# Nanobody side chains against a putative plasmid-related protein

The target is a putative plasmid-related protein from Gammaproteobacteria, or possibly one domain of it.

Target sequence: MRVSAVQKDILFVLYQLELRGFLKPIPATDILTMLNKSRATEVFGTNFRVSCHKLNENGLVHMHRSLQTLRLSFTLTELGREKASMMC

The site is mostly helical, with contributions from loops and a strand, and mixes charged, polar and hydrophobic side chains. The binder is a nanobody (VHH), whose variable loops are CDR1, CDR2 and CDR3.

Starting sequence: EVQLVESGGGVVQPGGSLRLSCAASGFTVSNELLYWYRQAAGIERELIASIGPGGSTDYVDSVKGRFTISRDNSENTMYLQMNSLRAEDTGLYYCARLEPVVRRGRGPYIVLYDYWGQGTLVTVSS

Computed backbone of the complex, before any changes:
């Protein structure tokens, strides 16, 4: 299973937040904002959304949708956490 | 140079209120992931509240409904409003900022760095 650079960045951010005690789902827009602060080339929303869906399809993240706002948020699965931990 | 300076701690009776301030320099508080930890004697630091880049907030169960995190972009300051204080809230309170994703090109990831203040002491006692 190949994981793109954007997908790796998403997993890394989620893992680092989890280690700091952020246990609730992280809004997709917050993840995207954090990624774009450190990248030389900006990730656009469409490509970001595709990456999130692929991570979910591959069982690396849980996708959560707010019933109130319809916004997406994410947590790591056990497999996603394992993969993220190996990136350090 | 990134700096965070906590203030507003003090001695208060159970049931009382305090507002902690976290003044930032070297960056703007807007669109940042900011958070508060507290540390009681003999216990590891506990994340208690956070505010994300988009303004979403989160709290540990023990403070939910009693504490409110906020930020004021015009003062470049984050706040923690603490109401209905209890003895178990006693501790040293730190504000923090999580540095965004850190990676050199497509190489291995570097563990993210947190910027910390020196802390402000809160004592809840009768």

All structures and binding outcomes here come from computed predictions, not measurements. Numbering is sequential along each chain and follows no antibody scheme. Each step makes replacements in the baseline, the best binder so far, and is judged against it.

## Step 1

Problem: Pro53Lys/Arg106Trp: keep or toss, going by predicted binding?

Solution: Toss; predicted binding worsens greatly. In the baseline, CDR2's Pro53 rests against target Asp30 and Thr33, while CDR3's Arg106 has no lasting contact. The variant cannot be placed reliably on the target, so contacts cannot show which replacement is responsible.

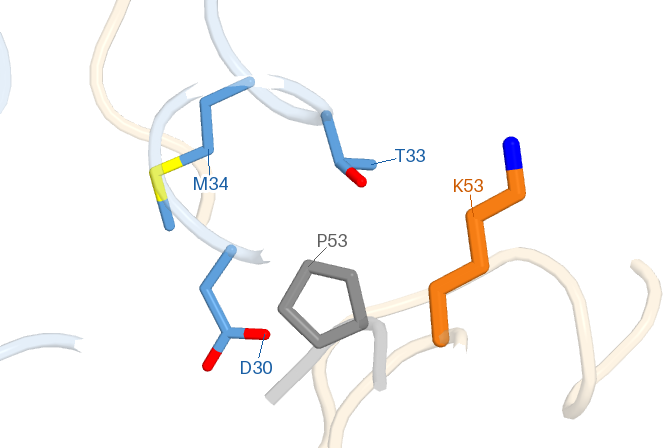
Pro53Lys beside target Asp30, Thr33 and Met34, with the old side chain gray, the new one orange and target residues blue. Dashes in these pictures mark polar contacts in a single prediction; the text counts only contacts that most of the models share.

## Step 2

Problem: If Ser50Met/Asp114Tyr were adopted, would it be worth keeping?

Solution: No, modelled binding declines. CDR2 position 50 meets target Phe22 either way. In CDR3, Tyr114 hydrogen-bonds to target Arg20, where aspartate forms a salt bridge. Losing that charge pair may matter, but the binder also shifts, and its Arg103 loses a salt bridge to target Asp9.

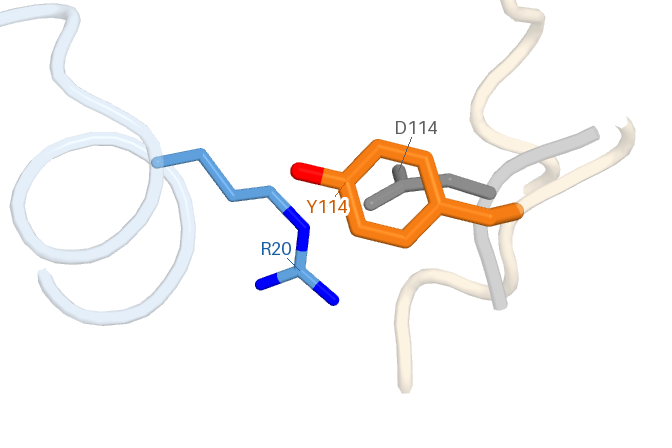
Asp114Tyr beside target Arg20.

## Step 3

Problem: How does predicted affinity change with Leu33Thr/Tyr35Asn?

Solution: Predicted affinity falls. Both CDR1 positions still touch target Phe22, and position 33 still reaches target Met34, but smaller, polar side chains probably cover this hydrophobic patch less well. Binder Leu112 also loses contacts with target Phe12 and Arg20.

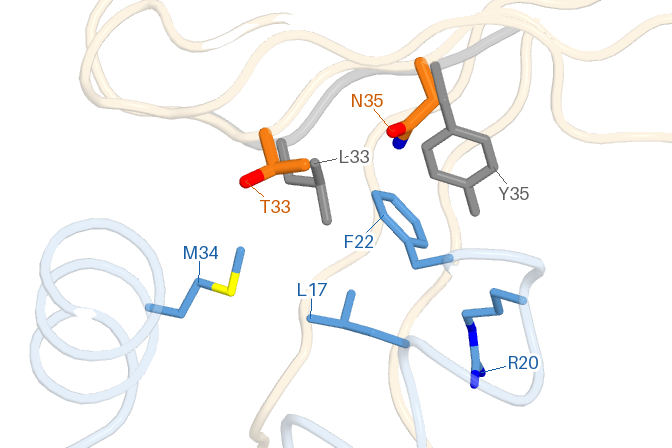
Leu33Thr/Tyr35Asn with target Leu17, Arg20, Phe22 and Met34.

## Step 4

Problem: Would you expect Asp58Gly/Ile110Val to make a better or a worse binder?

Solution: A worse binder, by prediction. CDR2's Asp58 forms a salt bridge with target Lys24, which glycine cannot supply. In CDR3, valine loses Ile110's faint contact with target Phe12, and nearby binder Leu112 loses its hold on target Phe12, Gln16 and Arg20. Either replacement could contribute.

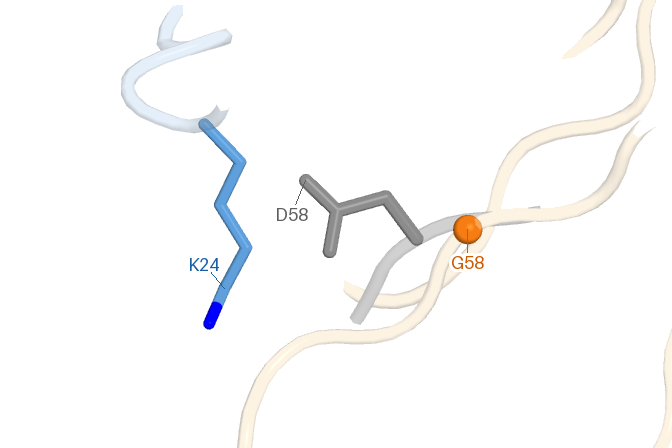
Asp58Gly beside target Lys24.

## Step 5

Problem: Leu98Lys: keep or toss?

Solution: Toss; computed binding worsens sharply. CDR3's Leu98 lies against target Arg20, and the lysine variant has no dependable placement. A plausible reason is that lysine brings a positive charge next to another, where leucine offers a neutral, hydrophobic surface.

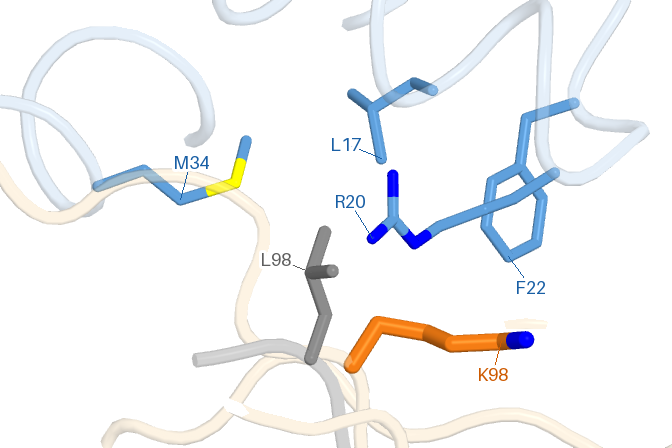
Leu98Lys with target Leu17, Arg20, Phe22 and Met34.

## Step 6

Problem: Would Leu98Ile/Tyr109Pro be worth adopting for binding purposes?

Solution: Yes, predicted binding improves, and this becomes the baseline. Position 98 moves its packing from target Arg20 to Phe22. Tyr109 hydrogen-bonds to target Asp9 and also touches target Lys8, Phe12 and Met87, whereas proline only rests on Asp9.

However, binder Ile110 gains packing against target Asp9 and Leu35, and binder Val102 against target Ser38. Proline's restricted backbone may help CDR3 settle differently, though the two replacements are not tested separately.

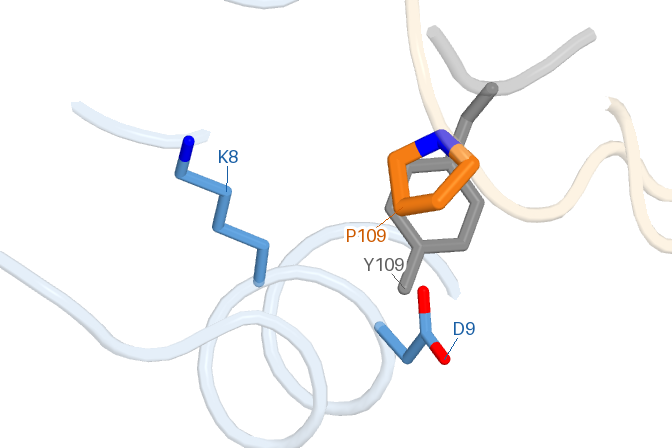
Tyr109Pro near target Lys8 and Asp9, with the old binder overlaid on the new pose.

## Step 7

Problem: What happens to predicted affinity with Pro108Met/Leu112Tyr?

Solution: Predicted affinity falls steeply. In the baseline CDR3, Pro108 touches target Phe12. Binder Leu112 nestles against target Gln16, Leu17 and Met34, with backbone hydrogen bonds to Gln16 and Arg20. The variant yields no trustworthy pose, so crowding by tyrosine and loosening of the loop remain guesses.

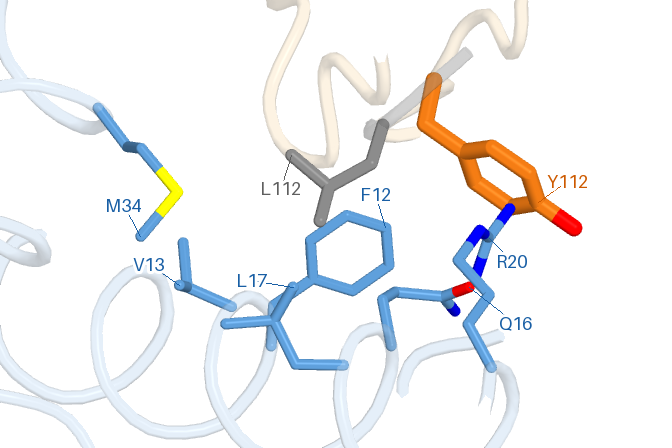
Leu112Tyr among target Phe12, Val13, Gln16, Leu17, Arg20 and Met34.

## Step 8

Problem: Can you assess whether Ile98Pro makes a better or a worse binder?

Solution: Neither; predicted binding stays comparable, and the baseline keeps Ile98. Proline gives up packing against target Phe22 and only grazes target Arg20. New contacts from binder Arg103, Pro108 and Pro109 to target Met87, Ala5 and Lys8, respectively, may compensate.

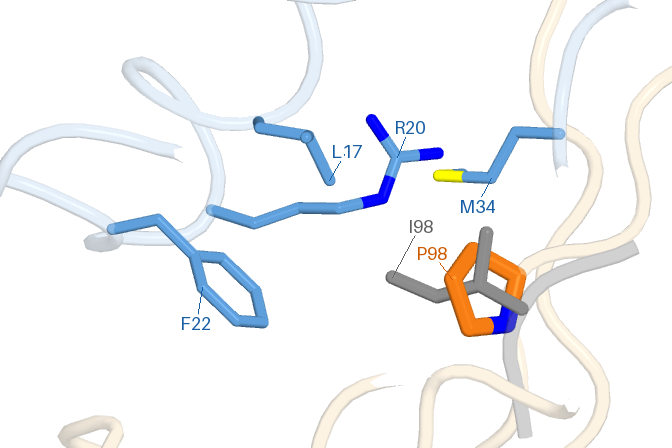
Ile98Pro with target Leu17, Arg20, Phe22 and Met34.

## Step 9

Problem: Val111Ile: keep or toss, as far as binding goes?

Solution: Keep; modelled binding improves, and Ile111 joins the baseline. Valine at this CDR3 position brushes target Gln16, while isoleucine brushes target Phe12 as well. The extra carbon may improve hydrophobic fit, although such light contacts explain little.

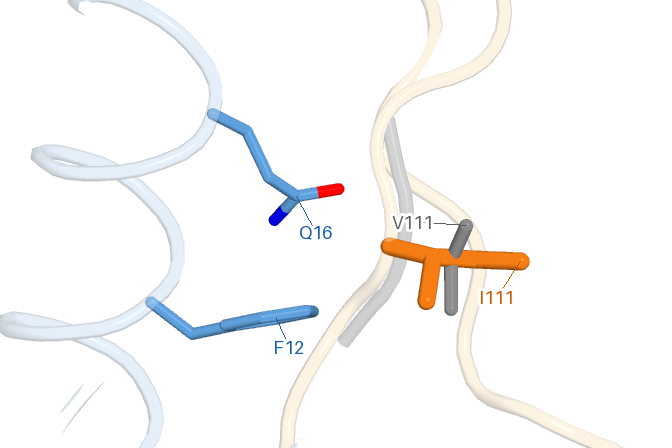
Val111Ile beside target Phe12 and Gln16.

## Step 10

Problem: If Gly54Thr/Arg103Ile were adopted, would it earn its place?

Solution: Not especially; predicted binding barely changes, and the baseline stands. CDR2's Gly54 offers a backbone hydrogen bond to target Asp30. Threonine keeps it and adds hydrogen bonds to target Thr29, Asp30 and Arg71. Meanwhile, CDR3 position 103 loses a glancing contact with target Met87, and framework Leu47 leaves target Gly21. Gains and losses may cancel.

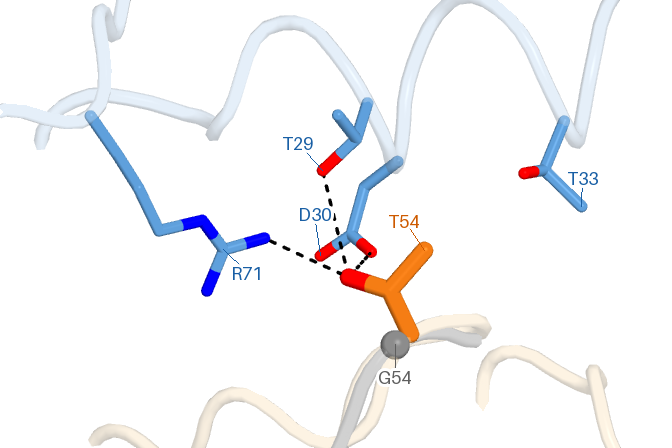
Gly54Thr with target Thr29, Asp30, Thr33 and Arg71.

## Step 11

Problem: How would you describe predicted affinity after Val102Ser/Leu112Tyr?

Solution: Predicted affinity drops a long way. CDR3 position 102 trades packing against target Ser38 for a hydrogen bond to its backbone. Binder Tyr112 touches target Phe12, Val13 and Gln16, but lacks leucine's backbone hydrogen bonds and its contacts with target Leu17 and Met34. The ring may fit poorly, though serine could share the blame.

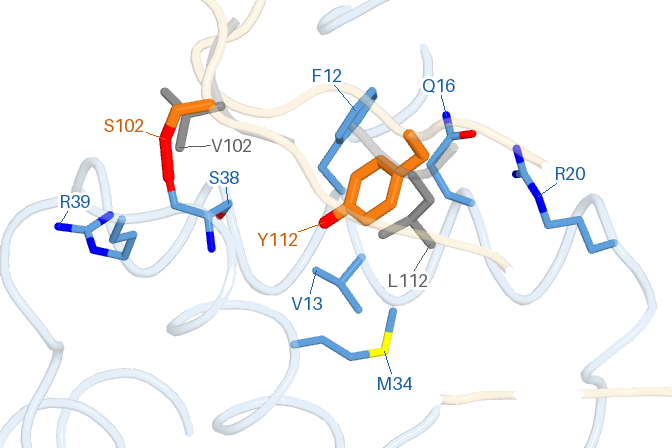
Val102Ser/Leu112Tyr with target residues including Phe12, Val13, Gln16 and Ser38.

## Step 12

Problem: Does Leu33Val/Asp58Ile turn this into a better or a worse binder?

Solution: A much worse binder, in the model. The shorter Val33 keeps target Met34 but exchanges target Phe22 for Asp30, a poorer partner for a hydrocarbon. Binder Ile58 reaches target Phe22 and Pro27 at the cost of the salt bridge to target Lys24. Both losses plausibly contribute.

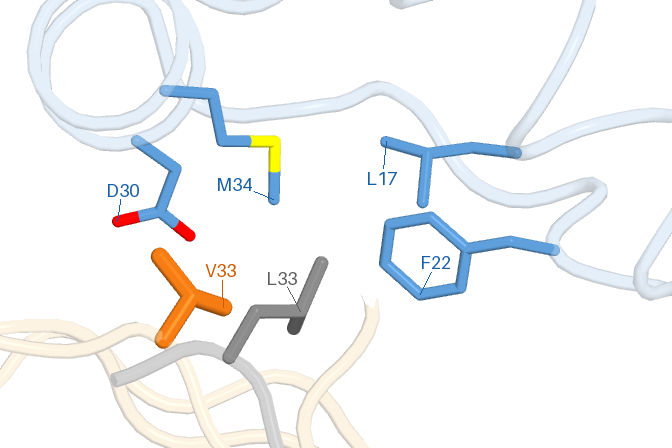
Leu33Val with target Leu17, Phe22, Asp30 and Met34.

## Step 13

Problem: Asn31Ser: one to keep or one to toss?

Solution: Toss; predicted binding worsens. Both residues at this CDR1 position hydrogen-bond through their backbone to target Lys37, so the contacts do not explain the decline.

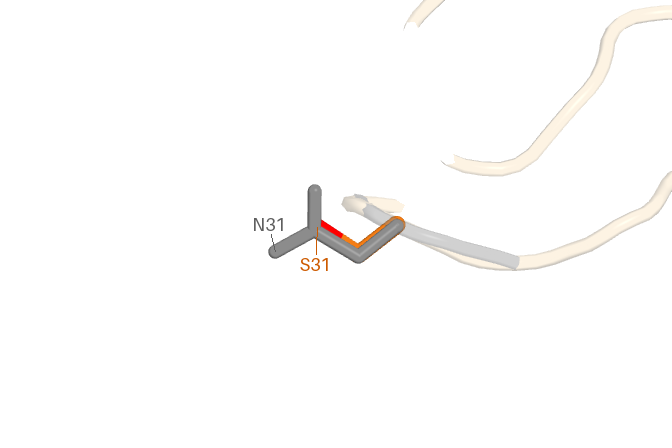
Asn31Ser, with no target residue near enough to draw.

## Step 14

Problem: Would Leu112Phe be worth keeping if adopted?

Solution: No, computed binding declines severely. Phenylalanine retains leucine's packing partners and adds target Val13 and Arg20, yet the backbone hydrogen bonds to target Gln16 and Arg20 disappear. So does the one from binder Ile110 to target Gln16. The bulky ring probably displaces the CDR3 backbone, which would also fit the tyrosine results.

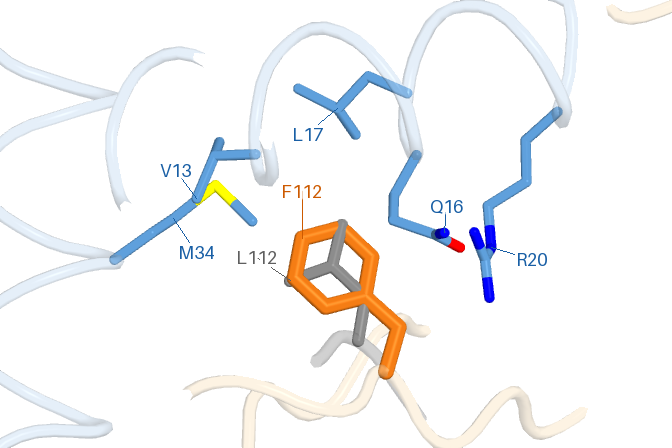
Leu112Phe among target Val13, Gln16, Leu17, Arg20 and Met34.

## Step 15

Problem: What change in predicted affinity follows Ser56Thr/Asp114Leu?

Solution: Predicted affinity falls sharply. CDR2 position 56 loses only marginal contacts with target Pro27 and Asp30. Binder Leu114 lies against target Arg20 and Phe22 but cannot form aspartate's salt bridge. The pose shifts, and binder Leu33 and Ser50 leave target Phe22. Together with step 2, this suggests that Asp114 helps position the binder, though neither step isolates it.

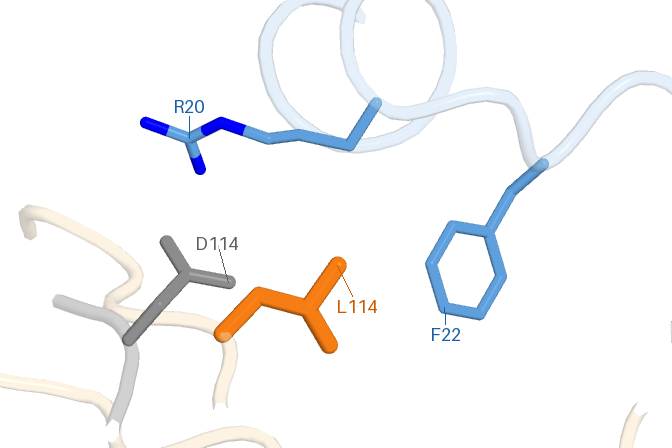
Asp114Leu beside target Arg20 and Phe22.

## Step 16

Problem: Could you judge whether Gly54Thr/Val102Leu gives a better or a worse binder?

Solution: A better binder, by prediction, and both replacements enter the baseline. Thr54 keeps glycine's backbone hydrogen bond to target Asp30 and adds hydrogen bonds to target Thr29 and Asp30, natural partners for a hydroxyl. Binder Leu102 touches target Ser38 more lightly than valine does. Threonine is the tempting explanation, but it brings no net gain in step 10, so the accompanying replacement appears to matter.

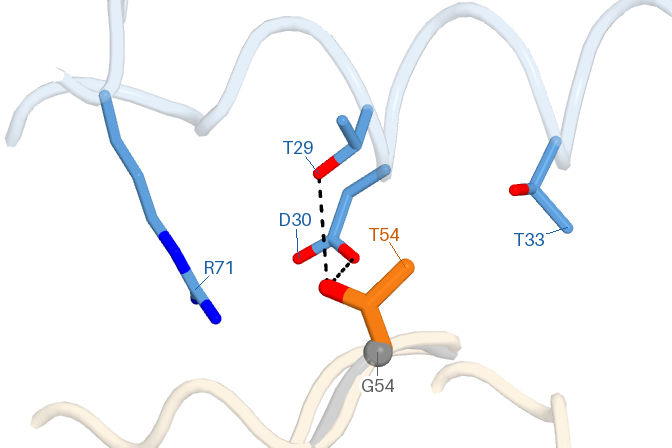
Gly54Thr near target Thr29, Asp30, Thr33 and Arg71.

## Step 17

Problem: Ile110Thr: keep or toss, on binding grounds?

Solution: Toss; modelled binding is far weaker. Ile110 lies against target Asp9, Val13 and Leu35, with backbone hydrogen bonds to target Asp9 and Gln16. Threonine loses all of these and meets target Phe12 instead. The larger, hydrophobic side chain probably holds this stretch of CDR3 in place.

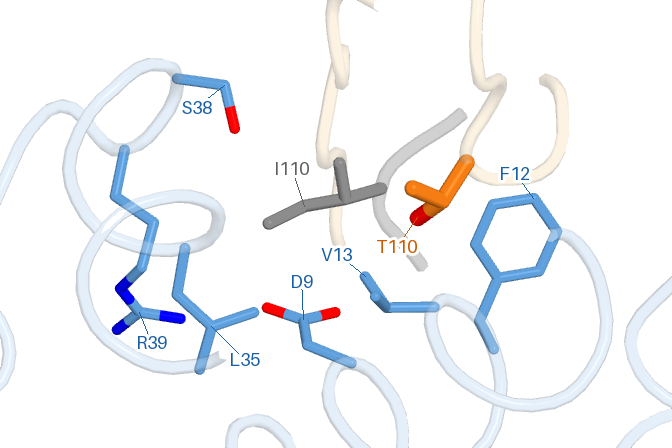
Ile110Thr with target residues including Asp9, Phe12, Val13 and Leu35.

## Step 18

Problem: How does predicted affinity respond to Asn31Tyr/Pro53His?

Solution: Predicted affinity falls greatly. Position 31 loses its backbone hydrogen bond to target Lys37. His53 keeps proline's packing and adds hydrogen bonds to target Asp30, but neighboring Thr54 loses its side-chain bonds to target Thr29 and Asp30. These losses may outweigh the gains, which include a salt bridge from binder Glu99 to target Lys37.

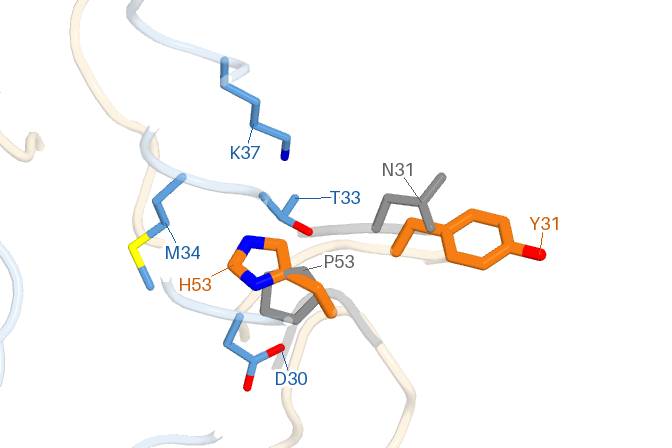
Asn31Tyr/Pro53His with target Asp30, Thr33, Met34 and Lys37.

## What the predictions favor

The best design is the baseline from step 16, carrying Gly54Thr/Leu98Ile/Val102Leu/Tyr109Pro/Val111Ile. It is predicted to bind far better than the starting nanobody, and its interface is modelled with confidence.

Final sequence: EVQLVESGGGVVQPGGSLRLSCAASGFTVSNELLYWYRQAAGIERELIASIGPTGSTDYVDSVKGRFTISRDNSENTMYLQMNSLRAEDTGLYYCARIEPVLRRGRGPPIILYDYWGQGTLVTVSS

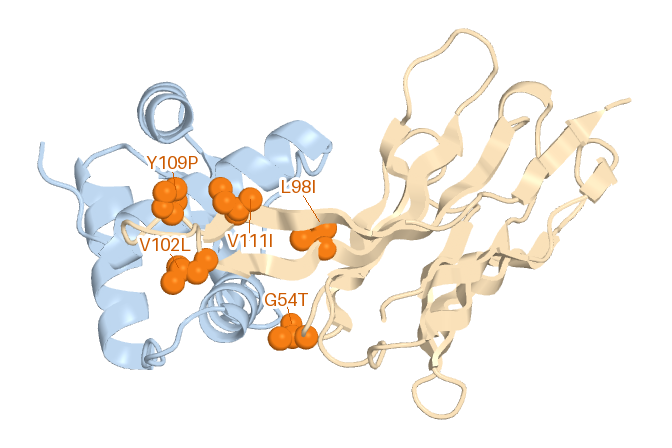
The whole final complex, with the target pale blue, the binder pale orange and side chains that differ from the start as orange spheres.

The clearest preferences come from single replacements in CDR3. The predictions favor aliphatic side chains at binder Ile110, Ile111 and Leu112, facing target Phe12, Val13, Leu17, Met34 and Leu35, with backbone hydrogen bonds to target Asp9, Gln16 and Arg20. Binder position 98 accepts nonpolar isoleucine or proline. In CDR1, asparagine is preferred to serine at position 31, for reasons that remain unclear.

Paired replacements give less certain support to hydrophobic Leu33 and aromatic Tyr35 over target Phe22, and to acidic Asp58 and Asp114 opposite target Lys24 and Arg20. They also favor designs with compact prolines at binder positions 53 and 109, and a threonine hydroxyl at 54 beside target Thr29 and Asp30.

The predictions disfavor an aromatic ring at binder position 112, polar threonine at 110, positively charged lysine at 98 and, more tentatively, removal of either acid. Extra packing is a poor trade here when it costs CDR3 its backbone hydrogen bonds to the target.